A cysteine, set in a strand between a glutamate and a serine, marks a site of strands and lysine-bearing loops on a bacterial YjdM C-terminal domain-containing protein. The binder is an antibody Fv. All structures and binding effects described here are inferred by computation, not observed.

Target: MSVLMIYKERACAPHMRQERNDVTDEIIVKDSNGARLADGDDVTLIKDLKVKGTSETLKRGTLVRNIRLTDAPGEIECSTKQVKGLVLKTEFLKKA

Starting Fv: VH: EVQLVESGGGVVQPGGSLRLSCVASGFSVRSYNMNWVRQAPGKGLEWVAFVESPGGEKYYAESVRGRFTISRDDSKNTVFLQMDSLRPEDTAIYYCAKFPKIYPEEPSGIYFDHWGQGTLVTVSS VL: QSALTQPASVSGSPGQSITISCTGTTSNIGGGNSVSWYQQHPGKAPKAIIFDTSNRLSGISNRFSGSKFGNTASLTISGLQAEDEADYYCAATTDNSPILFGGGTKVTVL

Predicted structure:
């Protein structure tokens, strides 16, 4: 049975378990320097970002805590004082 | 096609409880900020509660804080409003509504782009 | 109670233009926060018509326009038609909530 799958499924394993494209189930998100980001990480901005529709500008160097990954690799979600669920592009971010 | 369908409204006595459900289709509730908005008979709109995507942080109007709980079940693509200690002034149609994604430097996404049909909650003796 | 002030009613004749005001404070509209507008026909759910102060949603007639100056946002309906008879609500974000509504304006077409 799973013995016939010689190489790793195990450690790797099976399949139904949806294993064979396991890497594709995971979106890899990187900051502007190529550092990998994960849920709960903190980041800093590398430039000022105006949040249109509010009076808020996120200044370069601002610490944004507890980010969340989205369904896209070039962005994260976070909250600020005025905007909950704000989406930032990772090209403007550096892992803290 | 985006759709939101509320259910669970009904008649309840003061001090009672109800749980509202909002089943979404055409999008994932995990990916968008989801809200409840209510409208008392003959009155205006009042924001009630908000659950932030994807982390699930929750925010409430002062009028309901401590009595209402918003939640979501991503596997069922459903948002809930647990309403406890109900009062006559909670009588209203309750709407489920979503924000689009909110990006800086683009036209503001802080608005309700889709609404459900509403479910009526009546709190009376 | 709402912090955004709208007139309770506005009326006009077919073909005329009307304007609905929505007045807040420096902590919301006056602080640069954008405004959205919603139309609600009797017995129906609200529908967004304007977002980010002046942007029409897809499918909304160019007879509807939004603007803002100081603490006041405005919705103008030109070429008033019978189907424009509805309640209209403004909304803006604030420091204390993601969205605060105005009290609503009933538009009557004479």

Numbering is sequential along each chain. Binder residues are marked VH or VL, and unmarked residues belong to the target. The starting Fv is the first lead.

The first step evaluates VH P104G in CDR-H3. This binder is predicted to bind far more weakly than the current lead. The proline packs against L49, V51, L86 and L88, whereas the glycine variant has no reliable pose. Glycine probably both empties this hydrophobic patch and loosens the loop. The proline stays.

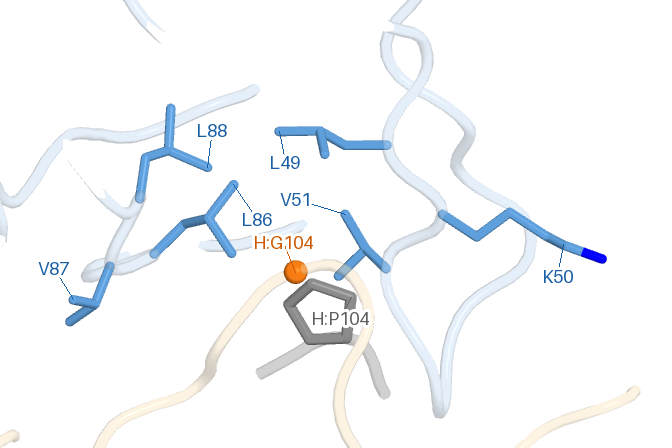
VH P104G by L49, V51, L86 and L88, with the old side chain gray, the new one orange and the target blue. Only one of the repeated predictions is pictured each time, with dashes for its possible hydrogen bonds; the text counts only contacts that most of the models share.

VH E52D, in CDR-H2, strengthens predicted binding. The shorter acid keeps the hydrogen bond to S79 but gives up contact with K84 and G85, while R68 exchanges VH P54 for VH R30 as a partner. Aspartate may let the neighboring loops settle better. This design becomes the current lead.

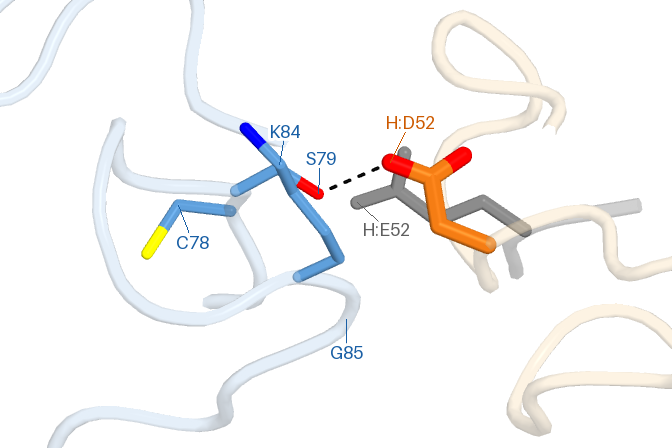
VH E52D by S79, K84 and G85.

After VH K101R in CDR-H3, predicted binding remains comparable. Both side chains pair with E75 and rest on V87. Arginine also reaches E77, but the salt bridge from VH E106 to K89 is lost, so gains and losses may cancel. The lead is unchanged.

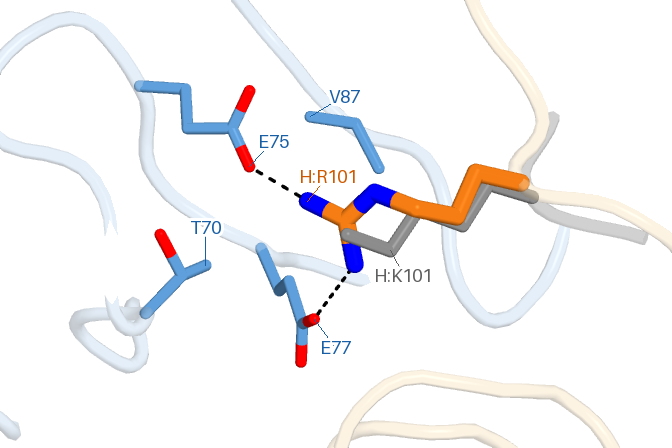
VH K101R by E75, E77 and V87.

Together, VH P54Y and VH Y103K are likely detrimental to binding, by prediction. In CDR-H2, tyrosine keeps the proline's contact with C78, adds R68 and hydrogen-bonds to the E77 backbone. In CDR-H3, lysine turns a hydrogen bond with E75 into a salt bridge but loses the ring's packing on E75 and K89. Neither swap can be blamed alone, and both are dropped.

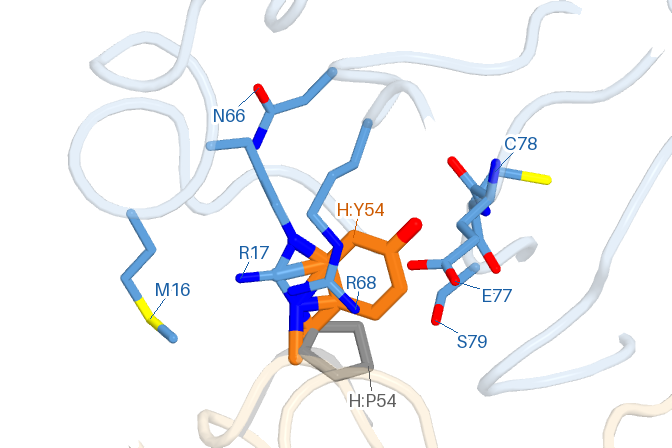
VH P54Y by R68, E77 and C78, with the old binder laid onto the new pose.

The next binder carries VH P54A and VH S108N, and matches the current lead in predicted binding. Alanine packs on R68 in place of E77 and C78. In CDR-H3, asparagine packs on K52 and hydrogen-bonds to its backbone, which serine only grazes. Lost hydrogen bonds to S79 and G85 may offset this. The pair is not kept.

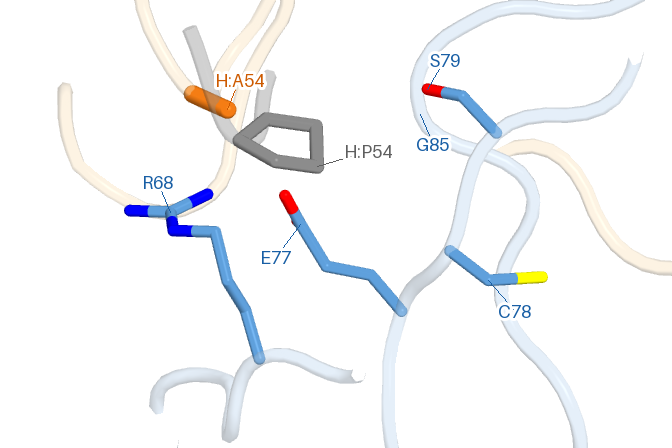
VH P54A by R68, E77 and C78.

Carrying VL S34G in CDR-L1, the binder is expected to attach less firmly. Serine packs on G53 and forms a backbone-to-backbone hydrogen bond with it. Glycine holds no lasting contact, and the pose shifts. Although glycine could make the same bond, its flexibility probably leaves the backbone poorly positioned. Serine stays.

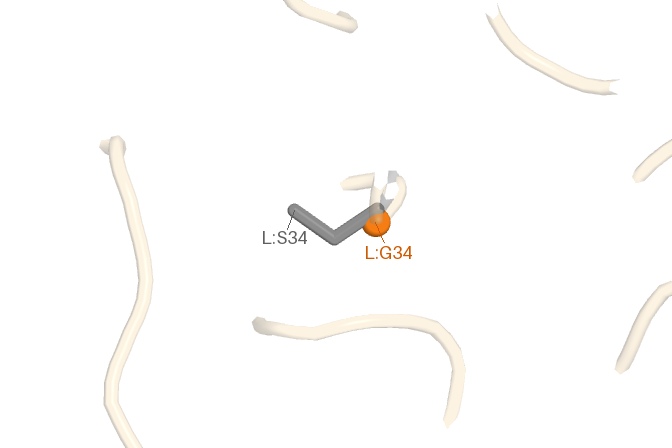
VL S34G, with the old binder laid onto the new pose and no target residue near enough to draw.

The following step evaluates VH D52S with VH S108P. This binder is predicted to bind far more weakly than the current lead. The new serine loses the hydrogen bond to S79, the proline packs on G53, and the pose shifts, parting VH R30 from R68. The S79 bond also vanishes in the neutral alanine and asparagine pair, so its loss seems an incomplete explanation. The two effects cannot be separated, and both swaps are discarded.

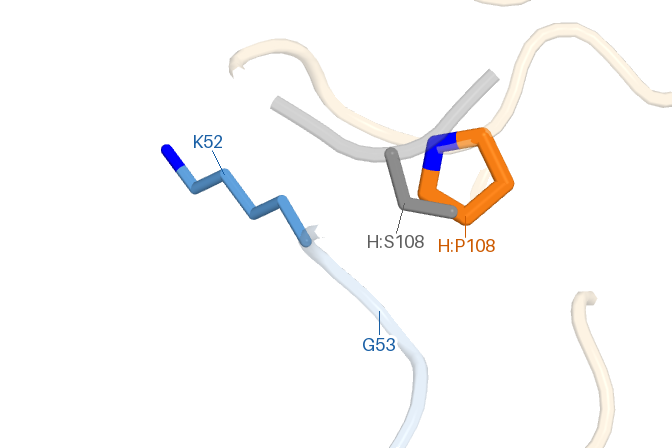
VH S108P by K52 and G53.

VL T93L, in CDR-L3, strengthens predicted binding. Threonine hydrogen-bonds to the G53 backbone, whereas leucine packs against T54. VH P54 also engages R68, and VH I102 gains V83. Covering T54 appears more useful than the small polar contact, and this design becomes the current lead.

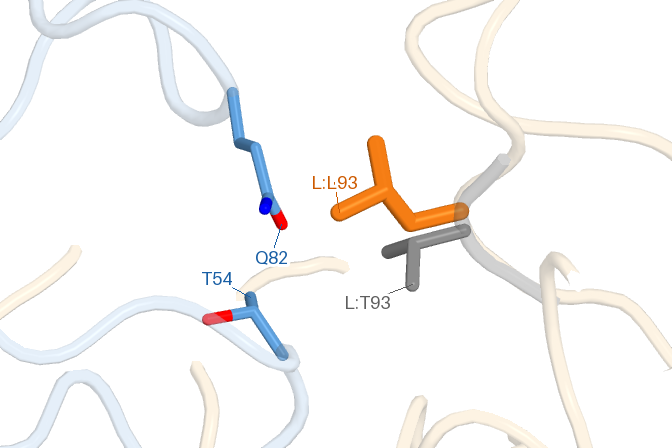
VL T93L by T54 and Q82, with the old binder laid onto the new pose.

After VH E106D in CDR-H3, predicted binding deteriorates sharply. Glutamate forms a salt bridge with K89, which the shorter aspartate apparently cannot reach. VH I102 also loses L86, and VH E105 loses L49 and K50. Since the bridge disappears without net cost under VH K101R, this wider disturbance of the loop may matter more. Glutamate stays.

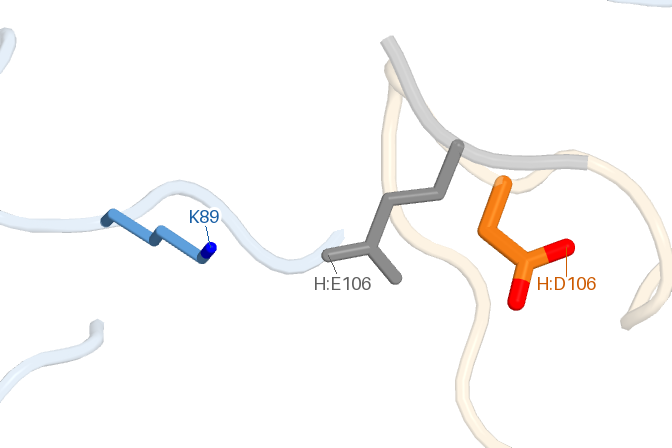
VH E106D by K89.

VH I110Y, also in CDR-H3, is predicted to be detrimental to binding. Isoleucine only brushes T54 and V83. Tyrosine packs on T54 and hydrogen-bonds to the K84 backbone, but the pose shifts, VH N33 loses its own bond to that backbone, and VH I102 leaves V83. The ring seems to gain contacts at its neighbors' expense, and it is not kept.

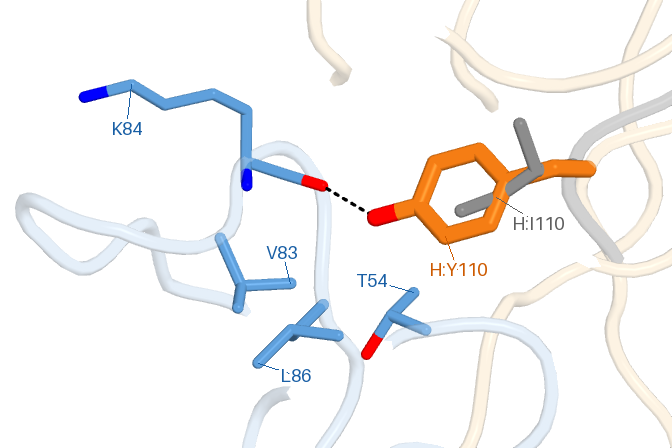
VH I110Y by T54, V83 and K84.

A binder carrying VH I102W in CDR-H3 falls far below the current lead in predicted binding. Tryptophan keeps isoleucine's packing on V83 and L86 and its backbone bond with V87, and adds V51 and T54. However, VL L93 loses T54, and hydrogen bonds to K84 and R68 disappear. The large ring probably crowds the interface, and isoleucine stays.

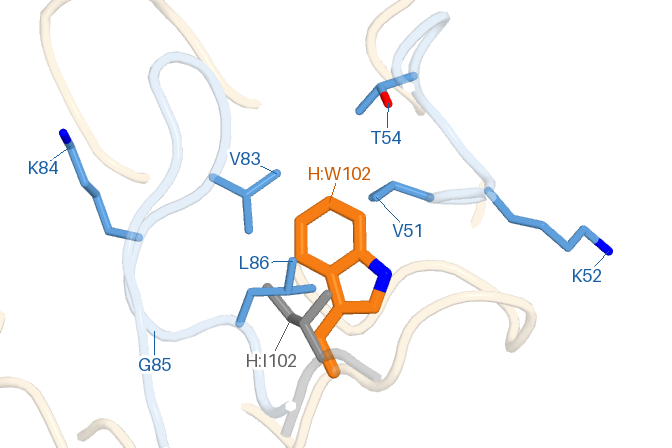
VH I102W by V51, T54, V83 and L86.

Carrying VL L93H, the binder is expected to attach about as firmly as the current lead. Histidine packs on T54 as leucine does, and VH S108 gains a hydrogen bond to the K52 backbone. The position seems to need enough size to cover T54, more than strict hydrophobicity. Leucine is retained.

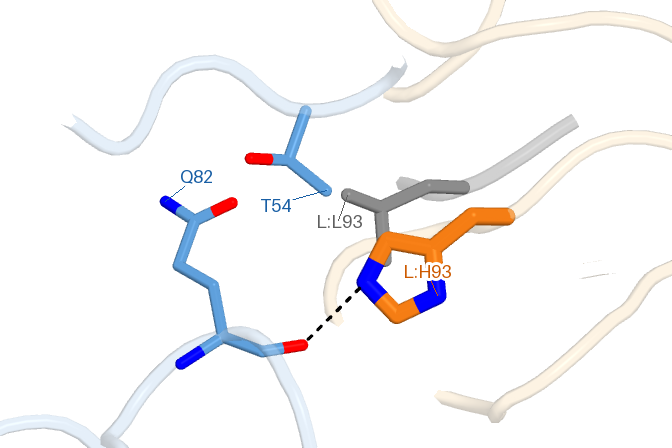
VL L93H by T54 and Q82.

Next comes VL N33D in CDR-L1. This binder is predicted to bind far more weakly than the current lead. Both residues touch G53 and T54 only lightly, so their own contacts explain little. The pose shifts, however, and VL S34 loses its backbone bond with G53. A charge that cannot donate hydrogen bonds may sit poorly beside this loop's carbonyls. Asparagine stays.

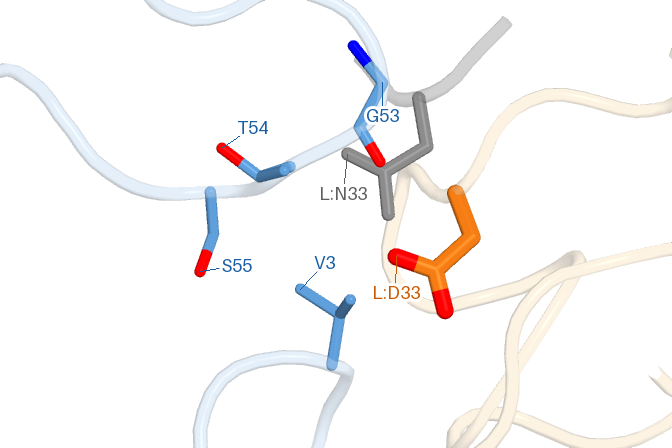
VL N33D by G53, T54 and S55.

VH G55L combined with VH K101R strengthens predicted binding. In CDR-H2, leucine packs on N66, whereas glycine merely skims R68. Arginine gives up lysine's salt bridges with D71 and E75 and makes only glancing contact. The pose shifts, adding hydrogen bonds from VH P104 to K52 and from VL N33 to Q82. The arginine swap alone is neutral on an earlier lead, which hints at leucine, but leucine is never tested separately. Both enter the current lead.

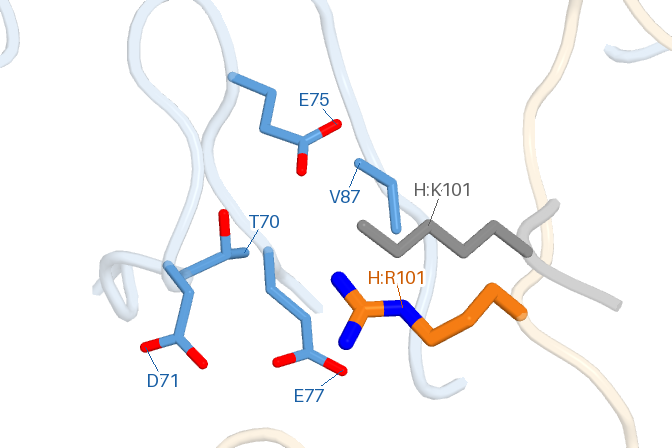
VH K101R by D71, E75, E77 and V87.

After VL S97A in CDR-L3, predicted binding remains comparable. Serine has no stable contact and alanine just brushes Q82, suggesting a position at the rim of the interface. The lead is unchanged.

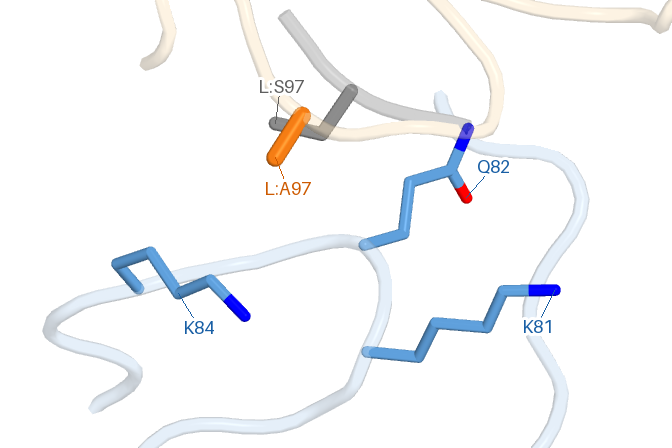
VL S97A by Q82 and K84.

The best design carries VH E52D, VH G55L, VH K101R and VL T93L. It is predicted to bind far better than the starting Fv, with a confidently modelled interface.

Final Fv: VH: EVQLVESGGGVVQPGGSLRLSCVASGFSVRSYNMNWVRQAPGKGLEWVAFVDSPLGEKYYAESVRGRFTISRDDSKNTVFLQMDSLRPEDTAIYYCAKFPRIYPEEPSGIYFDHWGQGTLVTVSS VL: QSALTQPASVSGSPGQSITISCTGTTSNIGGGNSVSWYQQHPGKAPKAIIFDTSNRLSGISNRFSGSKFGNTASLTISGLQAEDEADYYCAALTDNSPILFGGGTKVTVL

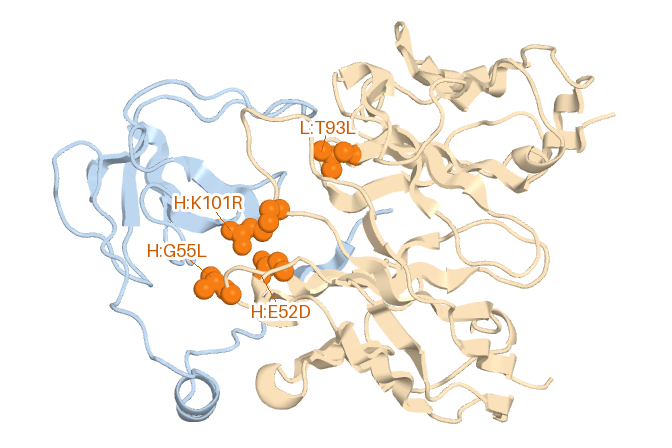
The final complex, with the target pale blue, the binder pale orange and the changed side chains as orange spheres.

For this target, the predictions favor a compact hydrophobic CDR-H3 core: proline at VH 104 against V51, L86 and L88, and isoleucine at VH 102 against V83, its backbone paired with V87. Along the loop from G53 to S55, they favor serine at VL 34, neutral asparagine at VL 33, and leucine or histidine at VL 93 to cover T54. In CDR-H2 they favor aspartate at VH 52 facing S79, and leucine at VH 55 on N66 when accompanied by arginine at VH 101.

They disfavor glycine at VH 104 or VL 34, large aromatics at VH 102 or VH 110, aspartate at VL 33, and shortening the glutamate at VH 106. An added contact appears worthwhile only when the surrounding interface can accommodate it.